Student: What chemical problem does this site on the Lactobacillaceae universal stress protein pose?

Tutor: It mixes greasy side chains with charged ones and exposed backbone. A binder has to cover the hydrophobic parts without burying polar groups unpartnered. All the structures and binding effects here are computed, not measured.

Student: The target sequence is: MLSNSYKRILVPIDGSKATPKVMETAIQVARLNDAHLDILNVAQVNQLADGYADILALSEDQTFDLVQLVTARLRDLKEEALQAGVKSVDIHVRFGNPKQVIAKDFPLDHQPDLIVMGRTGLTALERVLVGSVTAYVQRFAPCDVLTVRI

The starting minibinder, 72 residues long and our first parent, is: MDKKKIVQIYKILDLISTKVRSLIEKAKKEGNDEELEKLEKILKEINKVRRELEIILFGDSGGDAVKEIIKQ

Structure prediction before any mutation:
């Protein structure tokens, strides 16, 4: 079942404390399947319906600084994946709503057959912390979703 | 090279591609296969430009992107 079952893996990264465990799992699956790994950060912009004004509110300098910061983090993760034996790795920065980008936009462009995401705590009082992005992706993504217990 | 302006162009391109994807979803719902095929070709061209901008901005020489450039 697992040998060559997945060819293109998407791992969305938000820079949270979940990132190391999510990356470890994505790397392991990519190695076992000899799969391509796409590492994605969605630069979250506050959304007011069709609010292009909020998306464009960042100055050119602020946008550049954000992209530089995120790119540096993603390059480190790419190097980690390459050193761990993943043969094909790309990094991506997108702007917008993480739910839409991860579940629909990026899959339309890159056709992942597996998405690896973090699952937040599962205590009875914290079940809402199965992140709203993860829940949305599980429901609407066009491919398998693997959720990693943090 | 003015990477600040390139980042701004990249951001705008991402917004444009989001609009094209919205049109693709509408064409799928309406069963308009001819329109869908045209829009998917347009999105592919947008994604080629996006990939070239990503190379400029991120210096990414990894896997598939480098192989595609060399072979084309």
């Amino acid at each position: 079942m697992l040998s060559n079952s997945y060819k293109r893996i998407l791992v969305p990264i938000d820079g949270s404390k979940a990132t190391p465990k999510v990356m470890e799992t994505a790397i392991q699956v990519a190695r076992l399947n000899d799969a391509h790994l796409d590492i994605l950060n969605v630069a979250q912009v506050n959304q007011l319906a069709d609010g292009y004004a909020d998306i464009l509110a960042l100055s050119e300098d602020q946008t550049f600084d954000l992209v530089q910061l995120v790119t540096a983090r993603l390059r480190d993760l790419k190097e980690e994946a390459l050193q761990a034996g993943v043969k094909s790795v790309d990094i991506h920065v997108r702007f917008g709503n993480p739910k839409q980008v991860i579940a629909k936009d990026f899959p339309l462009d890159h056709q992942p057959d597996l998405i690896v995401m973090g699952r937040t705590g599962l205590t009875a009082l914290e079940r809402v912390l199965v992140g709203s992005v993860t829940a949305y992706v599980q429901r609407f993504a066009p491919c398998d979703v693997l959720t990693v217990r943090i | 090279m003015d990477k600040k302006k390139i980042v701004q162009i990249y951001k705008i391109l991402d917004l444009i591609s989001t609009k094209v994807r919205s049109l693709i979803e509408k064409a799928k719902k309406e069963g308009n296969d001819e329109e869908l095929e045209k829009l998917e070709k347009i999105l592919k061209e947008i994604n080629k430009v996006r990939r070239e901008l990503e190379i400029i901005l991120f210096g990414d020489s990894g896997g598939d992107a480098v192989k595609e450039i060399i072979k084309q």

How does L57I, in the binder's second helix, affect the bound state?

Tutor: It is predicted to be unaltered. Leu57 only grazes the target's Arg75, and isoleucine makes a hydrogen bond to it involving backbone, with no evident gain. The parent stays.

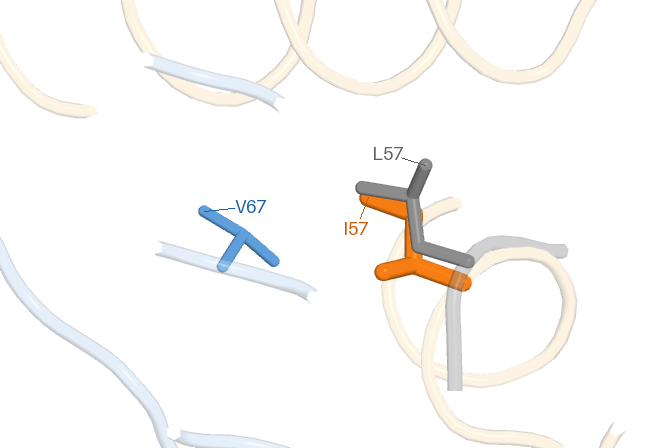
L57I beside target Val67, with the old side chain gray, the new one orange and the target's residues blue. Each close-up shows one of several predicted models, with close polar atoms joined by dashes; some don't hold up in repeat predictions, and the text doesn't count them.

Student: Would an I24V mutant, changed in the first helix, bind better or worse?

Tutor: About the same, by prediction. Ile24 brushes the target's Leu108, and the shorter valine makes no lasting contact. That touch seems dispensable.

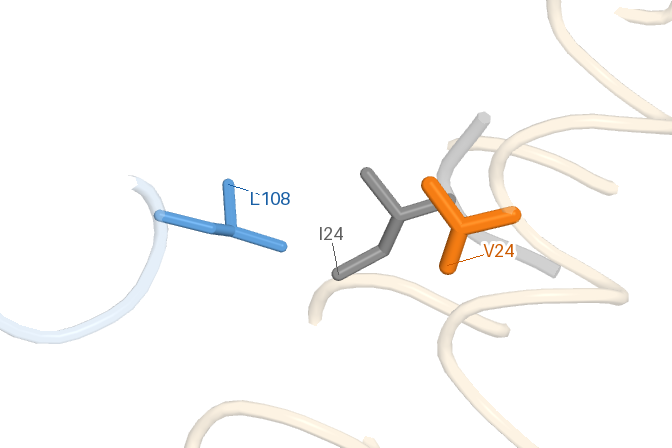
I24V with target Leu108.

Student: Does K11L, in the same helix, lose affinity?

Tutor: No, predicted affinity is preserved. Lys11 lies against the target's Ile55 and Phe95 and hydrogen-bonds to the Ile55 backbone. Leucine gives up that bond but keeps the hydrophobic contacts, which may suffice in this parent. We keep lysine.

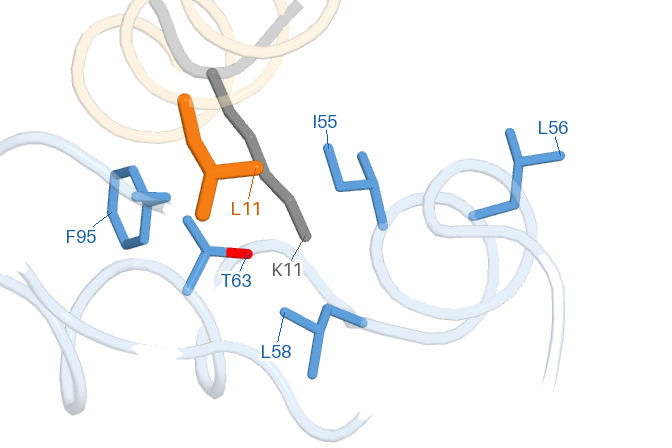
K11L among target Ile55, Leu56, Leu58, Thr63 and Phe95.

Student: Does R51K, in the second helix, gain or lose affinity?

Tutor: Neither, as modelled. Arg51 forms a salt bridge with the target's Asp90. Lysine keeps the charge, but the mutant's placement is too uncertain to say whether the bridge survives.

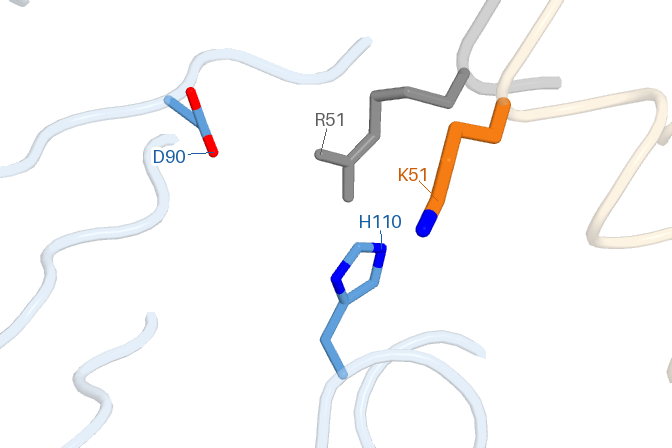
R51K with target Asp90 and His110.

Student: Any binding benefit from F58Y?

Tutor: No predicted benefit, no harm. Late in the second helix, Phe58 rests on the target's Thr71 and Val93. Tyrosine adds a hydroxyl to the ring, but without a dependable model its contacts are unknown.

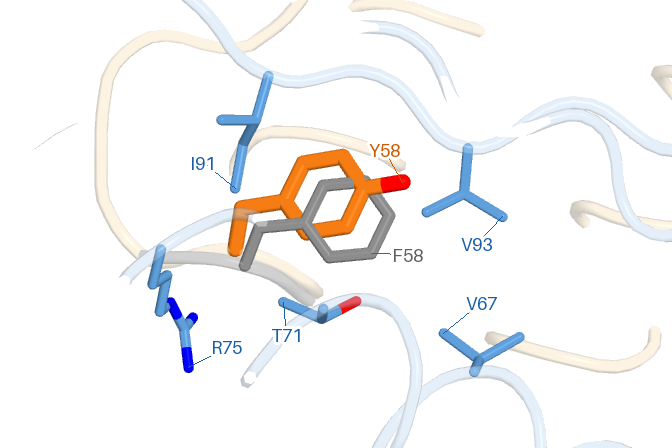
F58Y among target Val67, Thr71, Arg75, Ile91 and Val93.

Student: With G62W in the binder's loop, would the complex be more or less stable?

Tutor: Less stable, the prediction says. Gly62 skims the target's Val89 and Asp90. Tryptophan may be too bulky there, or the loop may need glycine's flexibility, though the mutant has no reliable pose to show which. Glycine stays.

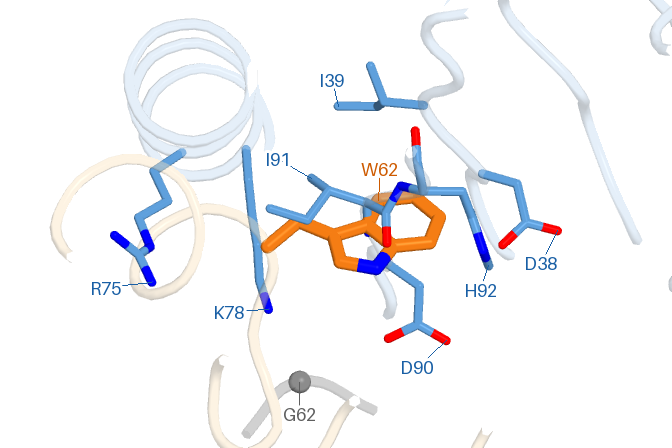
G62W laid onto the parent's pose, near target Asp38, Ile39, Arg75, Lys78, Asp90, Ile91 and His92.

Student: What does N47I, in the second helix, do to the bound state?

Tutor: Its computed stability is unchanged. Asn47 hydrogen-bonds to the target's Asp109, whereas isoleucine just leans on it. The binder's Arg21 loses its salt bridge to Asp109 while its Glu54 gains one to the target's Arg94, so the changes may cancel.

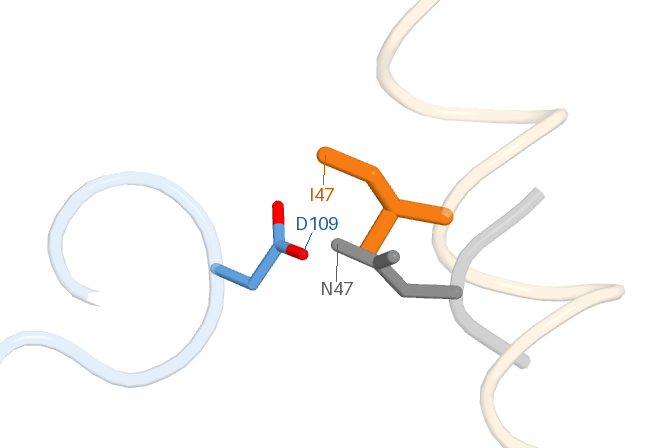
N47I with target Asp109.

Student: Is the loop mutant D60E a better or worse binder than the parent?

Tutor: Neither, in the prediction. The binder's Asp60 pairs with the target's Lys78. Glutamate carries the same charge on a longer arm, but this model is too doubtful to place it. We still have the starting design.

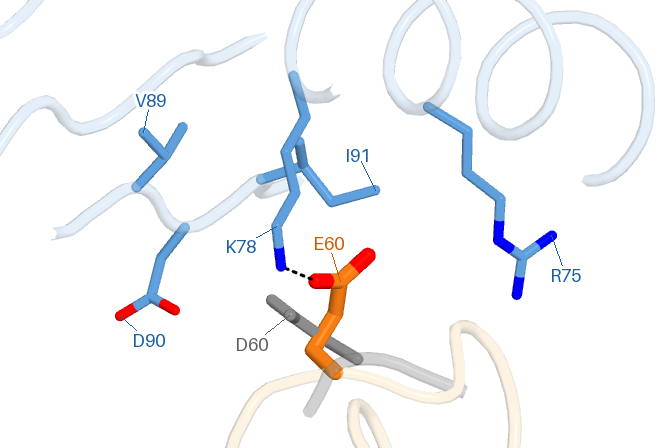
D60E near target Arg75, Lys78, Val89, Asp90 and Ile91.

Student: Does L43W, in the second helix, cost affinity?

Tutor: No, it is predicted to gain affinity. Leu43 touches the target's Leu108, while the broad tryptophan ring lies against Asp109. Elsewhere the binder's Asp14 gains a salt bridge to the target's Arg94, and its Leu15 meets Phe95. Its Arg21 moves away from the similarly charged Arg94, though it loses a bridge to Asp105. The larger ring may seat the whole binder better. This mutant becomes the parent.

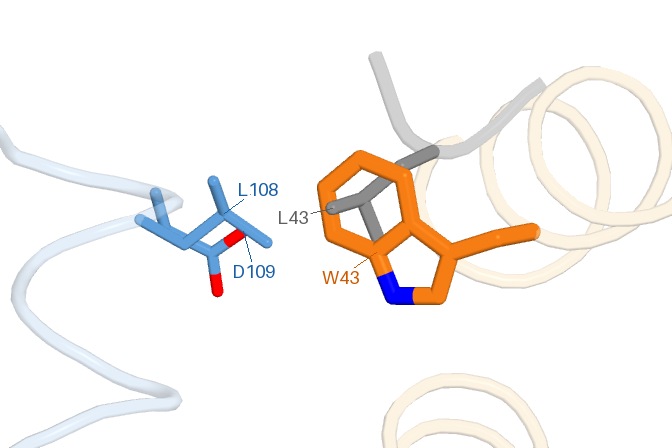
L43W with target Leu108 and Asp109.

Student: Is affinity lost or gained with E54F, further along that helix?

Tutor: Neither is expected. Glu54 hydrogen-bonds to the target's His92. Phenylalanine instead covers the target's Val93, but the binder's Phe58 loses that same contact, so one ring appears simply to replace another.

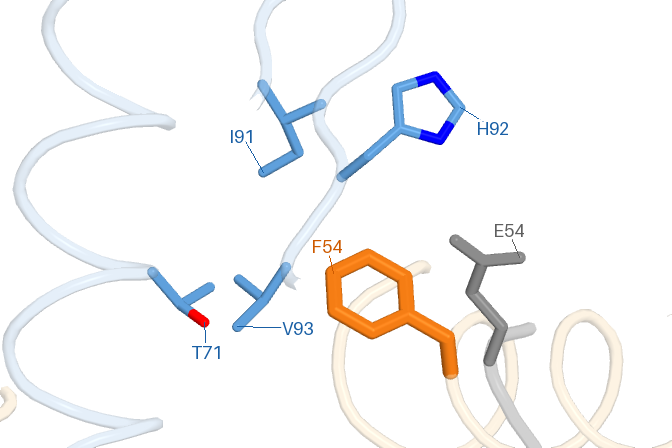
E54F among target Thr71, Ile91, His92 and Val93.

Student: Any benefit from D60E in this parent?

Tutor: No benefit and no harm are predicted. Here the binder's Asp60 bridges to the target's Arg75, while glutamate sits near the negative Asp90. That looks unfavorable, so the contacts don't explain the tie.

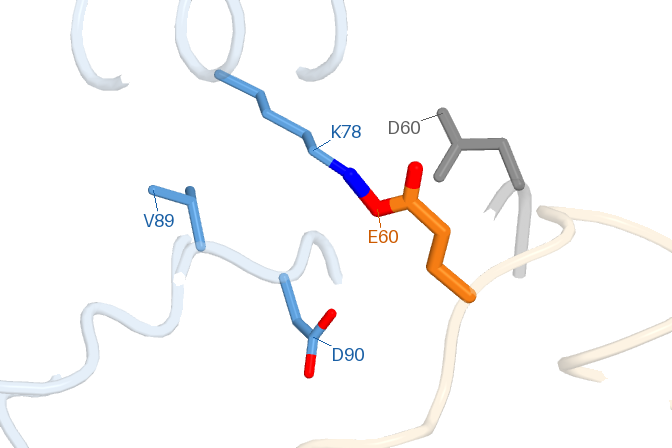
D60E, with the parent laid onto the new pose, near target Lys78, Val89 and Asp90.

Student: Would D14T, in the first helix, make the complex more or less stable?

Tutor: Far less stable, as computed. Asp14 nestles against the target's Arg94 and Phe95, pairing with the arginine's charge and hydrogen-bonding to the Phe95 backbone. Threonine is neutral and branched, and probably cannot do both jobs, although its own pose is unresolved. We keep aspartate.

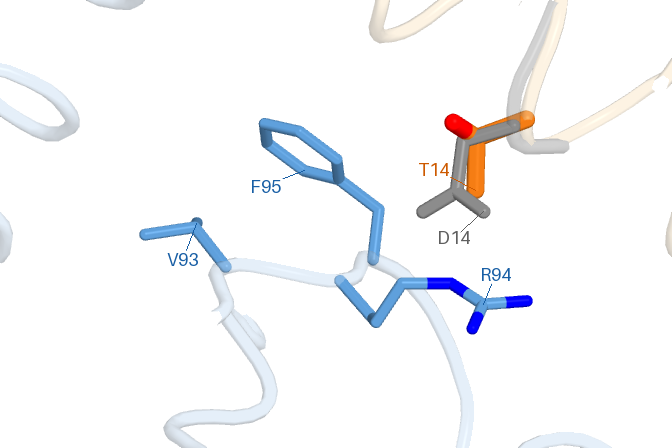
D14T laid onto the parent's pose, with target Val93, Arg94 and Phe95.

Student: How would you characterise the bound state with Y10D, one turn away?

Tutor: It is predicted to be strongly destabilised. Tyr10 lies on the target's Phe95 and hydrogen-bonds to the backbone of Val93. The mutant gives no trustworthy structure, but aspartate lacks both the ring and the reach, and would presumably put a charge beside a hydrophobic surface. Tyrosine stays.

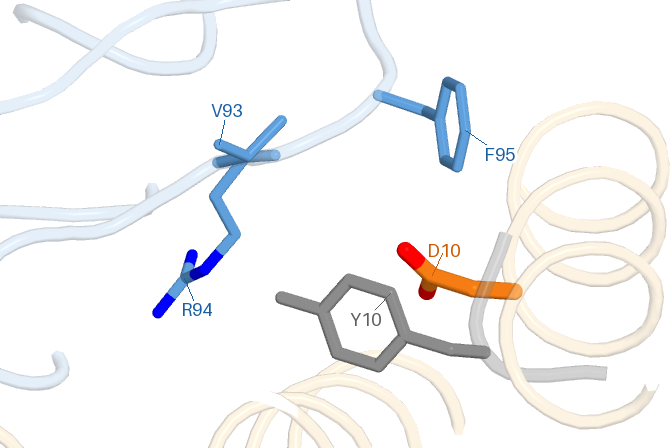
Y10D with target Val93, Arg94 and Phe95.

Student: If I ordered R21Y, also in the first helix, should I expect better or worse binding?

Tutor: Expect about the same. Arg21 now lies against the target's Leu108, and tyrosine against Lys104 instead. That looks like an even exchange, and the parent stands.

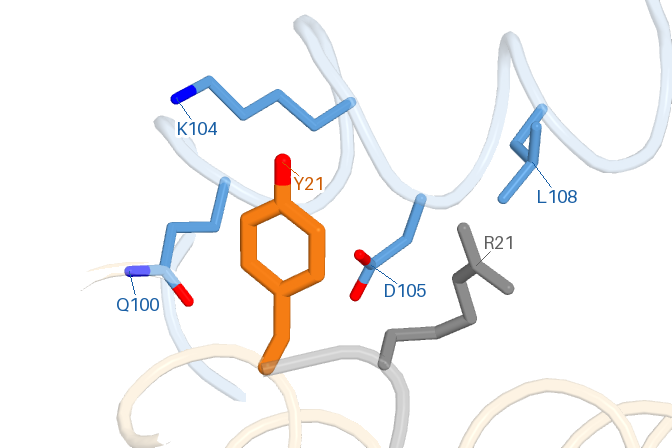
R21Y among target Gln100, Lys104, Asp105 and Leu108.

Student: Does Q8Y, early in that helix, lose affinity?

Tutor: No, it shows a large predicted gain. Gln8 hydrogen-bonds to the target's Thr63, whereas tyrosine spreads across Ser59, Glu60 and Thr63. The binder's Lys11 also gains hydrogen bonds to the backbone of target Leu56 and Leu58, and its Leu15 gains one with Tyr52. The ring plausibly settles the helix against this stretch, helping its neighbors engage. The new parent is L43W+Q8Y.

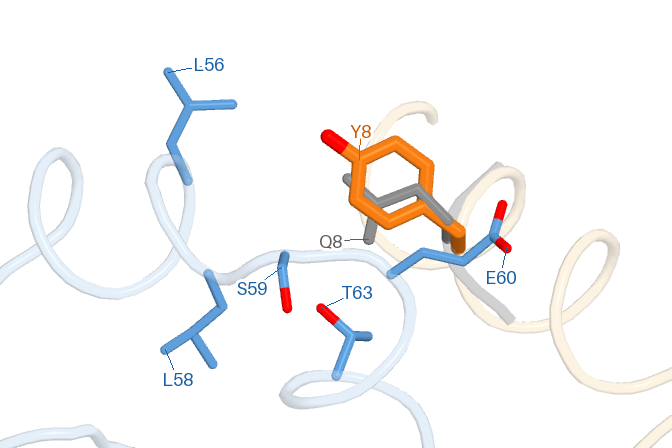
Q8Y among target Leu56, Leu58, Ser59, Glu60 and Thr63.

Student: Does R21V gain or lose affinity relative to that parent?

Tutor: It gains, by prediction. Valine trades arginine's contact with the target's Leu108 for Lys104 and Asp105, and the binder's Thr18 and Ser22 now hydrogen-bond to the target's Gln100. Tyrosine also removed the charge and reached Lys104 without helping, albeit in an earlier parent, so I suspect that valine's compactness lets the helix approach. R21V is carried forward.

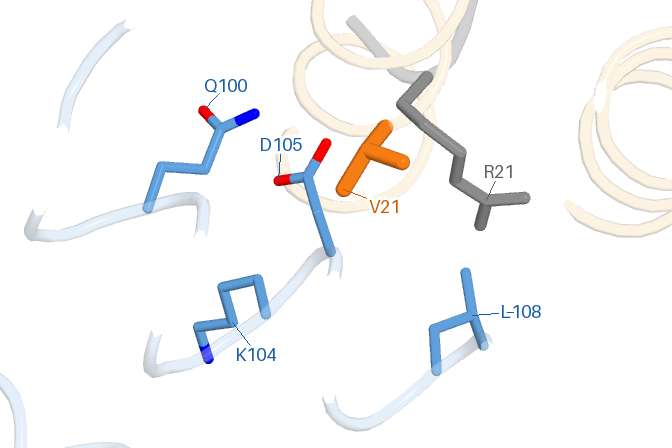
R21V among target Gln100, Lys104, Asp105 and Leu108.

Student: Any binding benefit from D60E in this background?

Tutor: None; it is a large predicted liability. The binder's Asp60 lies near the target's Asp90, and glutamate holds no consistent contact. Far away, binder Tyr8 leaves target Thr63, Lys11 loses its bond to Leu56, and Asp14 loses its bridge to Arg94. The local contacts don't explain this, and the same mutation was neutral in earlier parents, so the cost seems to depend on context. Aspartate stays.

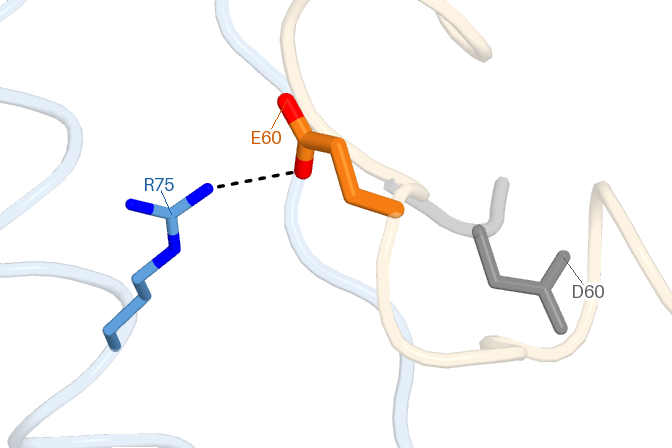
D60E, with the parent laid onto the new pose, near target Arg75.

Student: With L39Y in the second helix, is the complex more or less stable?

Tutor: About equally stable in the model. Neither side chain engages the target persistently. Some first-helix contacts lapse, including the bond from binder Lys11 to target Leu56, without evident cost. The parent is unchanged.

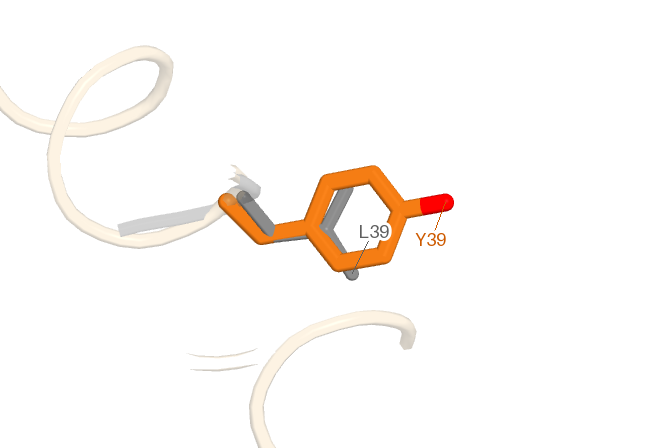
L39Y, with no target residue close enough to be drawn.

Student: What is the impact of K11M on the bound state?

Tutor: It is heavily destabilised, according to the prediction. Lys11 now hydrogen-bonds to the target's Thr63 and to the backbone of Ile55, Leu56 and Leu58. Methionine still touches Thr63 and Phe95 but has no amine for those bonds. The binder's Leu15 also leaves target Tyr52, and the Asp14 bridge to Arg94 breaks. Leucine was tolerated before this network formed, which suggests that lysine matters more once it has these partners. We keep it.

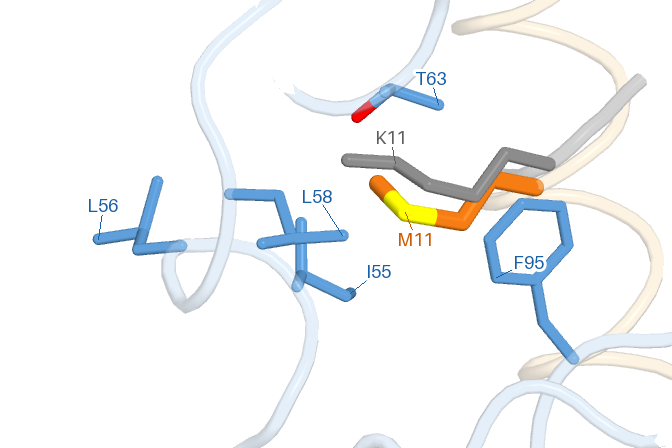
K11M among target Ile55, Leu56, Leu58, Thr63 and Phe95.

Student: Which design comes out best overall?

Tutor: Q8Y+R21V+L43W, which has a confidently modelled interface and is predicted to bind far better than the start: MDKKKIVYIYKILDLISTKVVSLIEKAKKEGNDEELEKLEKIWKEINKVRRELEIILFGDSGGDAVKEIIKQ

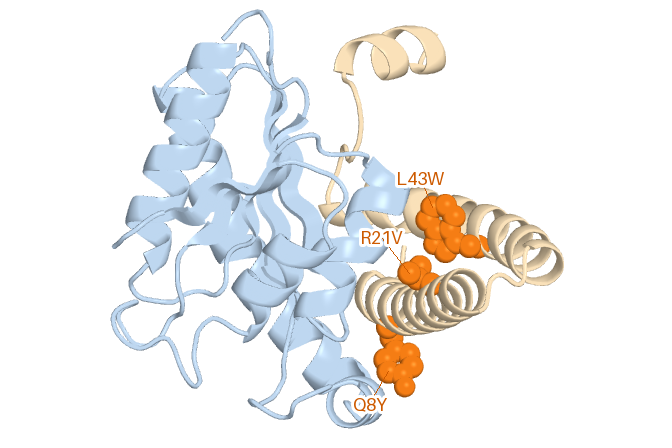
The final complex, target pale blue and binder pale orange, with side chains that differ from the start as orange spheres.

Student: So what does this target want from a binder?

Tutor: The predictions favor an interface carried mainly by the first helix. Binder position 10 suits a ring that covers the target's Phe95 and bonds to the Val93 backbone, and position 14 an acid that pairs with Arg94. Position 8 favors tyrosine across the target's Ser59, Glu60 and Thr63, accompanied by a lysine at 11 that donates hydrogen bonds to the nearby backbone. The binder's Val7 and Leu15 add hydrophobic contact, though neither is tested.

Further along, the models prefer compact valine at 21, against the target's Lys104 and Asp105, and a large ring at 43, over Leu108 and Asp109. The mutations tried at binder positions 24, 39, 47, 51, 54, 57 and 58 make little predicted difference.

The predictions argue against losing the ring at 10 or the acid at 14, against replacing Lys11 once its network has formed, and against bulk at 62. They also warn against assuming that a mild change like D60E stays harmless as the parent changes.